Q: The target is a DUF3892 domain-containing protein from Micrococcales, with this sequence: MGTKMSIEITHVRYGSTRKTEDEIVRYKWHSNETSESGENDKSSLVAWVEDDGKAYVGSGSGRSQVGVVKPSNAQAYLRTYADGQWNNNLLSLPTF

The starting nanobody, numbered sequentially along its chain, is: EVQLVESGGGVVQPGGSLRLSCAASGFTFSKYVMYWYRQAAGIERELIASITPGGSIDYVKSVKGRFTISRDNSENTMYLQMNSLRAEDTGLYYCATKDARKPGPDGKMHWGQGTLVTVSS

Structure prediction before any mutation:
């Protein structure tokens, strides 16, 4: 009831020809709990994840969770992690 | 009711500067993501800058290094300092906002009316 829905990110859009996590500028997603789906810009999704929104790449036990990376001299961005380790599963998603 | 009112647009020569303001009311300003969009004639609105409640800032590459977004939560105001203006920066500039705390990342976007910036020689 007050719990944020969880989402699976399904597609990414890069803001440049460089395909790195910090260059992703938009995300498509669908809800894991409802039929809702949508798109978010990086800033709104960063803010939502920092406010305890749950986002993943993949499904089931093999999925990776999305977290916020905050470099000391650059803007925050989203990256996946599993078992306490950052990984690159956003980069395997199709573009849109 | 969420209200956003832009100001500071005008006519300026290439290389010049303008400072836009977005006065906000009707919501808890410090909990919202704030955005600047622009729209040139015949083109879709383009996100150009954003600032989160946590202070994370992002720019589109065409304005990075020339434009600076900031917010003053005590004045419920967001700013866009635009330096080194070019003819292609001409357009209608909108502030926009979204509640960062809403369930799901697809919270409702609220828009201002826009302020016109014209860069002409």
């Amino acid at each position: 009831m007050g719990t944020k829905m969880s989402i699976e990110i399904t597609h990414v859009r890069y803001g440049s020809t460089r395909k790195t996590e910090d260059e992703i500028v938009r995300y498509k997603w669908h809800s894991n709990e409802t039929s809702e789906s949508g798109e978010n810009d990086k800033s709104s999704l960063v803010a939502w994840v920092e406010d305890d929104g749950k986002a993943y790449v993949g499904s089931g036990s093999g999925r990776s969770q999305v977290g916020v990376v905050k470099p000391s001299n650059a803007q925050a961005y989203l990256r996946t992690y599993a078992d306490g380790q950052w990984n690159n599963n956003l980069l395997s998603l199709p573009t849109f | 009711e969420v209200q956003l009112v832009e100001s500071g647009g005008g006519v300026v020569q290439p290389g010049g500067s303008l400072r836009l303001s977005c006065a906000a009311s009707g919501f808890t300003f410090s909990k919202y993501v704030m955005y600047w969009y622009r729209q040139a004639a015949g083109i879709e609105r383009e996100l150009i800058a954003s600032i989160t409640p946590g202070g994370s800032i992002d720019y589109v590459k065409s304005v990075k290094g020339r434009f600076t977004i900031s917010r003053d939560n005590s004045e419920n105001t967001m700013y866009l300092q635009m330096n080194s203006l070019r003819a292609e920066d001409t357009g209608l500039y909108y502030c926009a906002t979204k509640d960062a705390r809403k369930p799901g990342p697809d919270g409702k976007m609220h828009w201002g009316q826009g302020t016109l910036v014209t860069v002409s020689s």

A: The structures and binding effects discussed here all come from predictions rather than measurements.

Q: Is it true that T52N/A100N/D106Q would leave binding to the target unaffected?

A: No, predicted binding drops, so the starting design stays. In the binder's CDR2, Thr52 rests against target Ser43 and Ala47. In CDR3, Ala100 only grazes the target, while Asp106 lies against target Trp29, near the like charge of Glu36. Removing that charge might seem helpful, but the mutant has no reliable modelled pose, and no single mutation can be blamed.

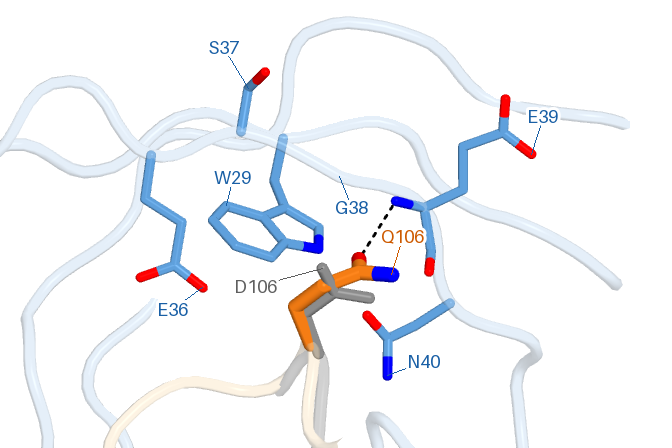
D106Q near target Trp29 and Glu36, with the old side chain gray, the new one orange and target residues blue. Each close-up shows one of several predicted models, with close polar atoms joined by dashes; the text follows the consensus of the predictions, so the two can differ.

Q: Does P103L do anything to binding at all?

A: Yes, it greatly strengthens predicted binding. Pro103 in CDR3 only brushes target Trp48, whereas leucine nestles against target Met5, Ile7, Trp29 and Trp48. Covering this hydrophobic patch probably explains the gain. Binder Lys98 also picks up a salt bridge to target Asp41. This becomes the best design so far.

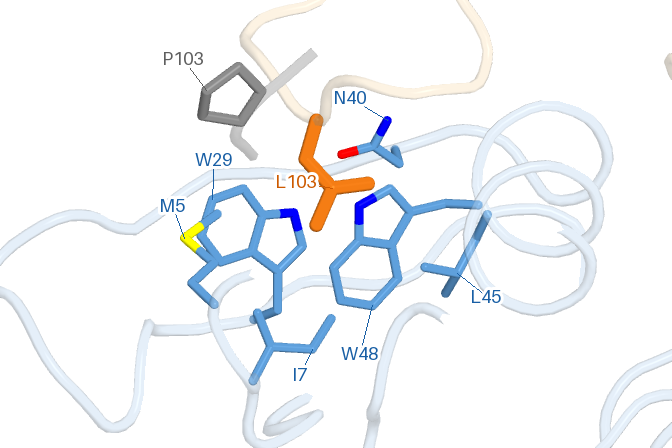
P103L among target Met5, Ile7, Trp29 and Trp48, with the old binder laid onto the new pose.

Q: Is binding worse or better with S56Q?

A: Neither; it is predicted to be about the same. Ser56 in CDR2 hydrogen-bonds to target Glu50, while glutamine leans on target Lys70 and Ala76 instead. Binder Thr52 also loses its bond to Glu50, and binder Lys98 its salt bridge. The new packing may offset those losses. Serine stays.

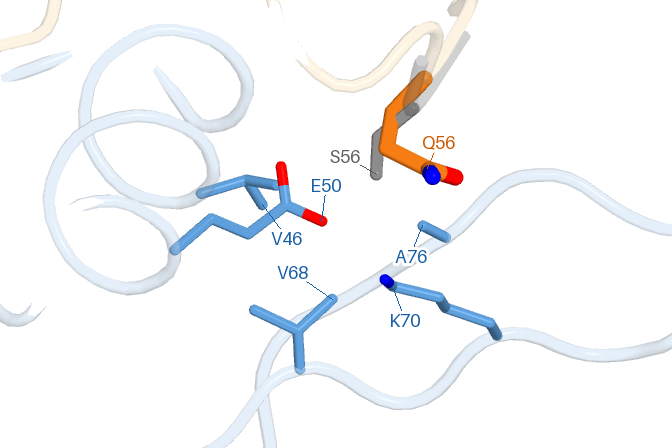
S56Q beside target Glu50, Lys70 and Ala76.

Q: Should I expect G54K/Y59H/K102R to leave binding intact, or change it?

A: Expect a change for the better. In CDR2, Gly54 hardly reaches the target, but lysine lies along target Glu50 and hydrogen-bonds to its backbone. Binder His59 gives up tyrosine's packing and backbone hydrogen bond with target Gln75, and CDR3 position 102 skims target Trp48 either way. Elsewhere, binder Ile57 gains a backbone-to-backbone bond with target Ala76, and binder Tyr35 settles against target Ser43. The credit can't be divided from this mutant alone, and all three mutations carry forward.

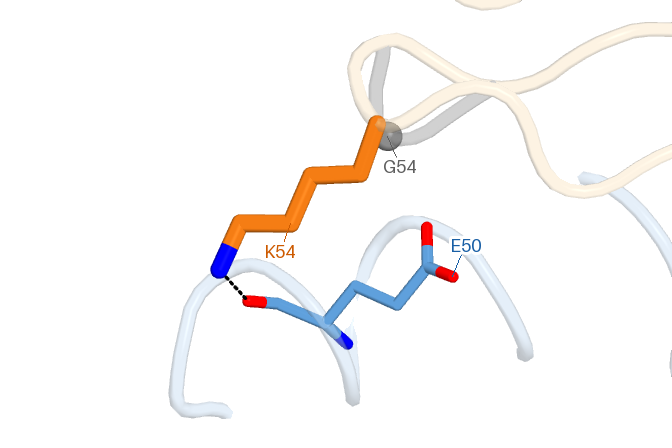
G54K next to target Glu50.

Q: Is the Y35S/K54A/R102L version a better binder than the best design so far?

A: No, it is predicted to be far poorer, and is set aside. Tyr35 in CDR1 hydrogen-bonds to target Asp41 and presses against Asp41 and Ser43. Serine is probably too short to do that, and alanine lacks the reach of binder Lys54 toward target Glu50. Binder Arg102 has little contact to lose. With no dependable pose for the mutant, these remain inferences.

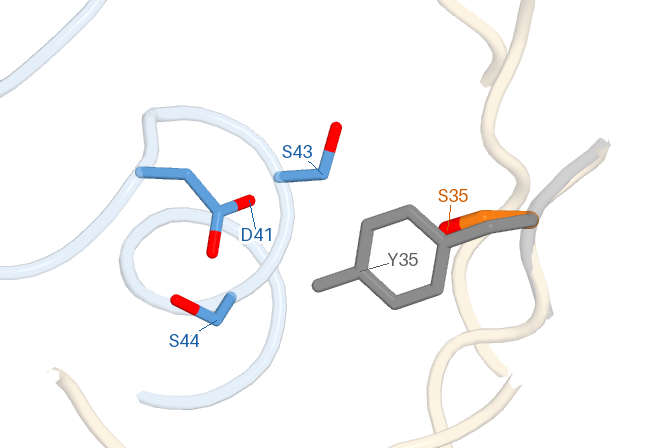
Y35S near target Asp41, Ser43 and Ser44, with the mutant laid onto the earlier design's pose.

Q: Is H59Y/K98Q/K108R likely to be harmful to binding?

A: Yes, the prediction is that it harms binding, so it isn't kept. Lys98 in CDR3 forms a salt bridge with target Asp41 and rests on Ser44, while neutral glutamine scarcely meets either. Binder Tyr59 regains its backbone bond to target Gln75, and binder position 108 has no lasting contact either way. The bond from binder Ile57 to target Ala76 goes, as does the salt bridge from framework Lys61 to target Glu23. Lost charge pairing is a plausible cause, though no mutation is isolated.

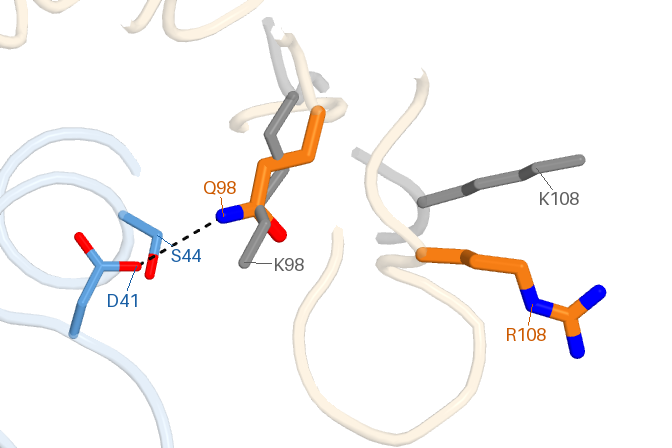
K98Q and K108R, shown with target Asp41 and Ser44.

Q: Is it true that I57E would leave binding unaffected?

A: No, computed binding falls. Ile57 in CDR2 bonds to target Ala76 backbone to backbone, whereas glutamate loses that bond and only skirts target Gln75 and Ala76. A side chain can matter even when the backbone makes the contact: beta-branched isoleucine may hold this stretch in a suitably extended shape. Isoleucine stays.

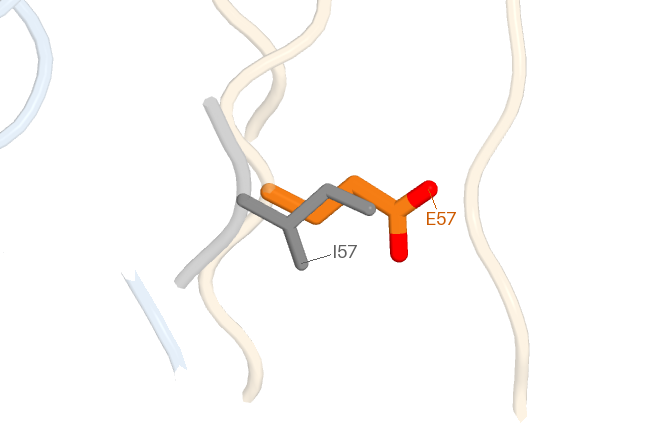
I57E, with no target residue close enough to be drawn.

Q: Does S50D do anything to binding?

A: Yes, it sharply weakens predicted binding, so serine stays. Both side chains at this CDR2 position hydrogen-bond to target Ser43, so that bond doesn't explain it. However, binder Thr52 and Lys54 lose their hydrogen bonds to target Glu50, and binder Tyr35 comes off Ser43. New contacts, including a salt bridge from binder Lys31 to target Asp51, don't compensate. A charge here may be hard to accommodate without shifting the interface.

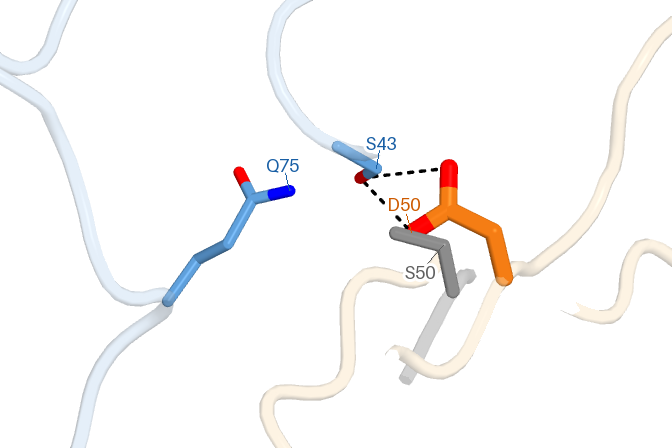
S50D with target Ser43 and Gln75.

Q: Is binding worse or better with Y35R?

A: Worse, as modelled. Arginine makes a salt bridge with target Asp41 and hydrogen bonds to Ser43 and Ser44, which looks attractive, but tyrosine's packing against Asp41 and Ser43 is gone. The extra polar bonds may not repay the loss of the ring and the cost of stripping water from a charge. Tyrosine is kept.

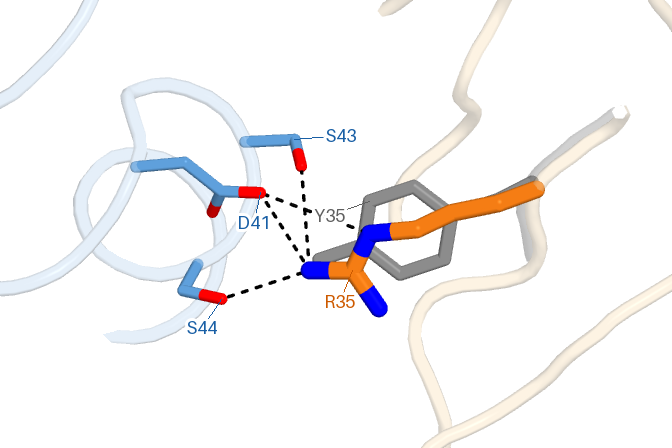
Y35R facing target Asp41, Ser43 and Ser44.

Q: Should I expect Y35H to leave binding intact, or change it?

A: Expect a large change for the worse. Histidine loses the hydrogen bond to target Asp41 and makes only glancing contact with Ser43, and binder Ser50 loses its own bond to Ser43. A ring alone seems insufficient; tyrosine, which stays, probably suits the site by combining packing with a far-reaching hydroxyl.

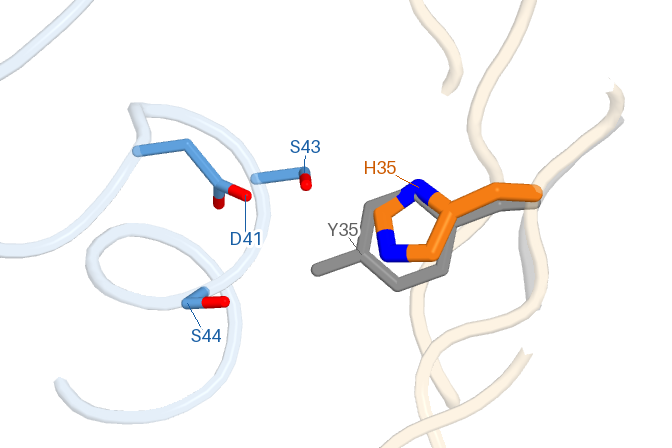
Y35H facing target Asp41, Ser43 and Ser44.

Q: Does the S56Y version bind better than the best design so far?

A: No, it is a poorer binder in the prediction, and isn't kept. Tyrosine trades serine's hydrogen bond to target Glu50 for one to Lys70, and lies against Glu50, Lys70 and Ala76. Meanwhile, binder Thr52 loses its bond to Glu50, binder Ile57 its backbone bond to Ala76, and binder Tyr35 its contact with target Ser43. Glutamine gives up the same Glu50 bonds without a clear penalty, so the trouble may be the rigid ring displacing its neighbours.

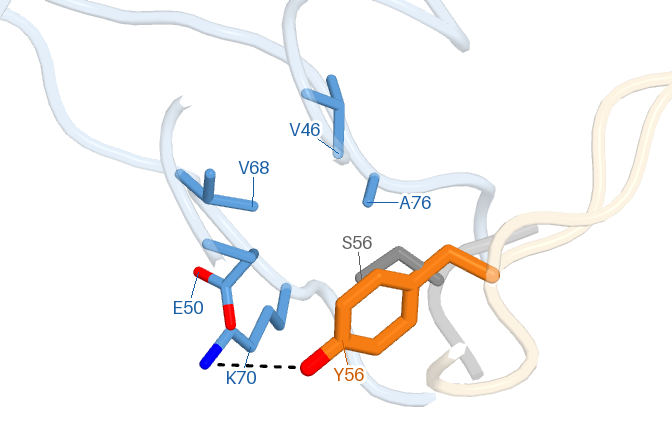
S56Y beside target Glu50, Lys70 and Ala76.

Q: Is V33A/S56T/D106Q likely to be harmful?

A: Yes, it is predicted to be very harmful, and none of it carries forward. Val33 in CDR1 sits against target Ser43, and binder Ser56 bonds to target Glu50, while binder Asp106 has no persistent contact in the best design so far. Shrinking valine or adding a branch to serine could disturb the fit, but the mutant's pose is too uncertain to tell.

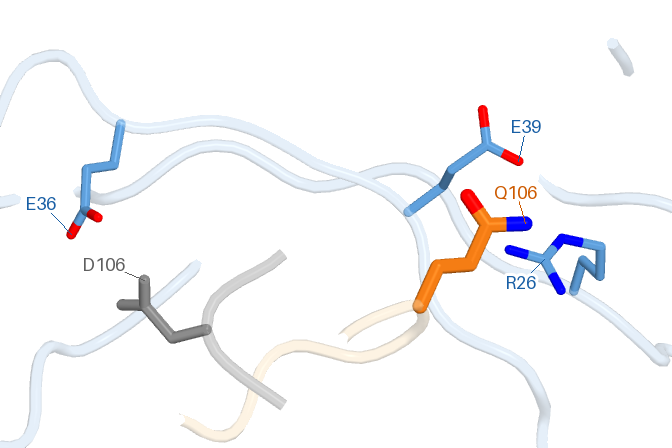
D106Q near target Arg26, Glu36 and Glu39, with the mutant laid onto the earlier design's pose.

Q: Is it true that R102K would leave binding unaffected?

A: No, predicted binding rises, making this the best design so far. Both side chains merely brush target Trp48, so the contacts don't explain it. Since this restores the original lysine, the earlier gain from G54K/Y59H/K102R probably comes from one or both of its CDR2 mutations.

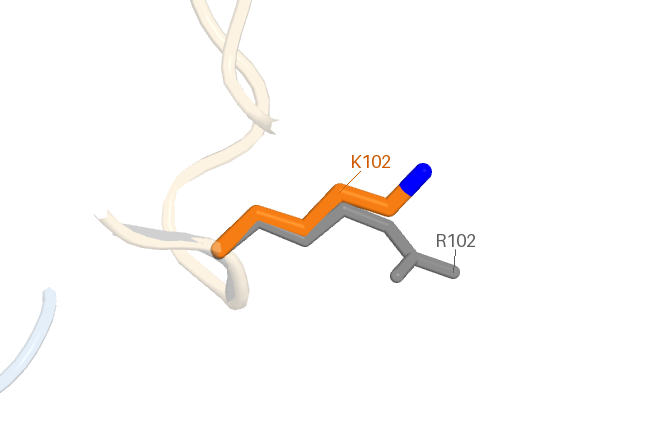
R102K, with no target residue near enough to be drawn.

Q: Does Y35E/S50R/K102E do anything to binding?

A: Yes, it weakens computed binding severely, and is dropped. No trustworthy pose emerges. Glutamate would replace binder Tyr35's hydrogen bond to target Asp41 with a like charge, and arginine may crowd the spot where binder Ser50 bonds to target Ser43. The charge reversal at binder position 102, on the fringe of target Trp48, can't be judged separately.

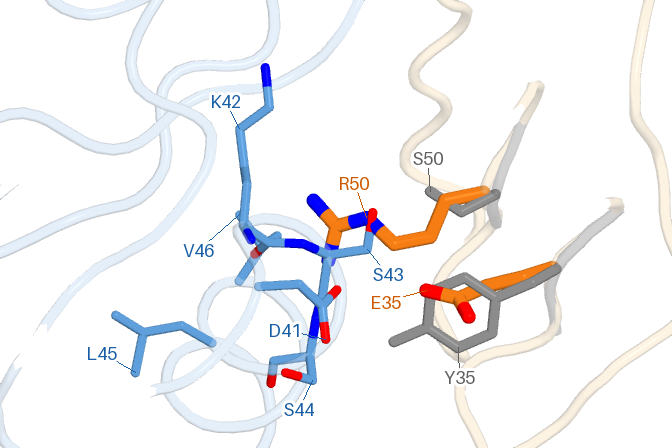
S50R and Y35E near target Asp41, Lys42 and Ser43, with the mutant laid onto the earlier design's pose.

Q: Is binding worse or better with L103F?

A: Far worse, by prediction. Phenylalanine keeps leucine's partners, target Met5, Ile7, Trp29 and Trp48, and adds Asn40 and Leu45. Yet binder Arg101 loses a backbone hydrogen bond to target Lys4, and binder Tyr35 comes away from target Ser43. The larger ring may fit only by pushing the binder out of position. Leucine stays.

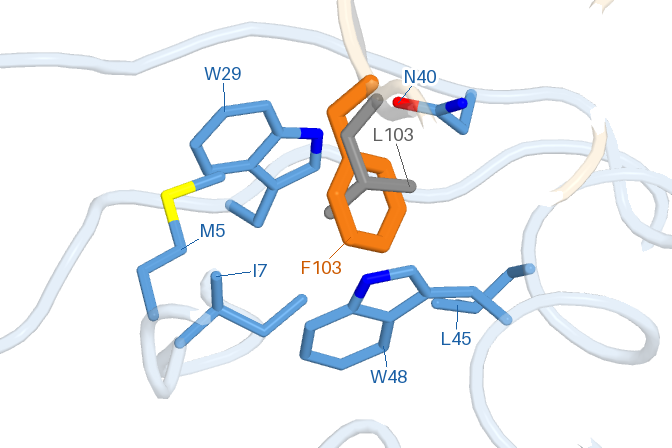
L103F among target Met5, Ile7, Trp29, Asn40, Leu45 and Trp48.

Q: Should I expect V33A/T52S/I57L to leave binding intact, or change it?

A: Expect it to become much weaker, so this mutant isn't kept. Binder Val33 contacts target Ser43, binder Thr52 rests on target Ala47 and bonds to Glu50, and binder Ile57 pairs with the backbone of target Ala76. Each mutation looks mild, but each removes a beta-branch, which may loosen packing or local shape. The mutant can't be placed reliably, and the effects can't be separated.

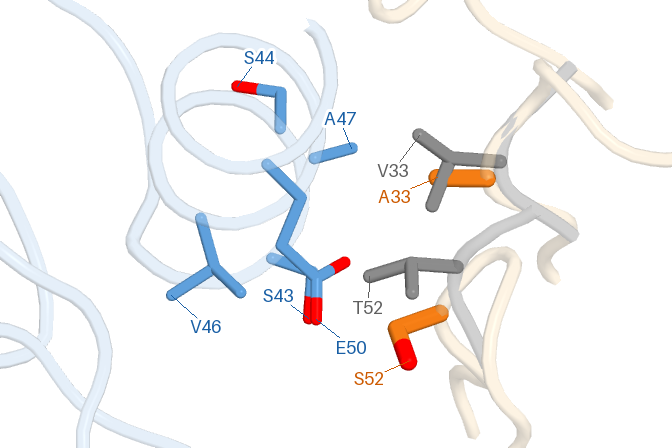
T52S and V33A near target Ser43, Ala47 and Glu50.

Q: Which design ranks best overall?

A: The one carrying G54K/Y59H/P103L, predicted to bind far better than the start, with a confidently modelled interface: EVQLVESGGGVVQPGGSLRLSCAASGFTFSKYVMYWYRQAAGIERELIASITPKGSIDHVKSVKGRFTISRDNSENTMYLQMNSLRAEDTGLYYCATKDARKLGPDGKMHWGQGTLVTVSS

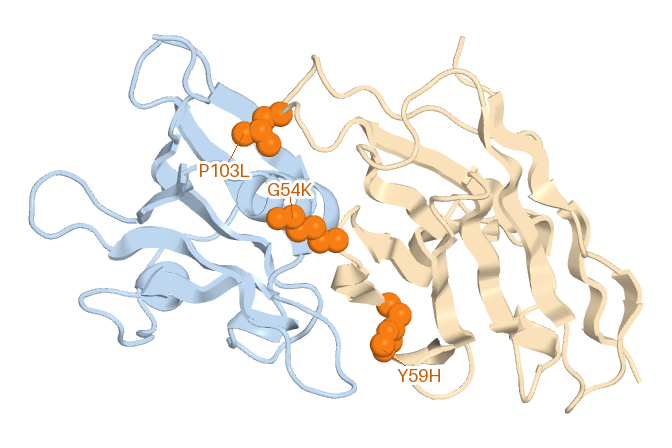
The whole final complex, with the target pale blue, the binder pale orange and the side chains that differ from the start as orange spheres.

Q: What does this target want from a binder?

A: The predictions favor a medium-sized aliphatic side chain, leucine, at binder position 103, against target Met5, Ile7, Trp29 and Trp48. Around target Asp41 and Ser43, they favor the binder's Tyr35 for its ring and hydroxyl, and a small, neutral Ser50. Binder Val33 and a positive Lys98 also appear useful there, though that evidence comes from combined mutations.

Target Glu50 takes hydrogen bonds from the binder's Thr52, Lys54 and Ser56, although glutamine is tolerated at 56. Binder Ile57 pairs with the backbone of target Ala76, and binder Asp58 and Lys61 form salt bridges with target Lys42 and Glu23, respectively. Lysine is preferred to arginine at binder position 102, for no evident reason.

The predictions disfavor acidic side chains at binder positions 50 and 57, arginine or histidine at 35, and large rings at 56 and 103. Several of these add contacts and still rank lower, so judge a mutation by what it disturbs as well as by what it adds.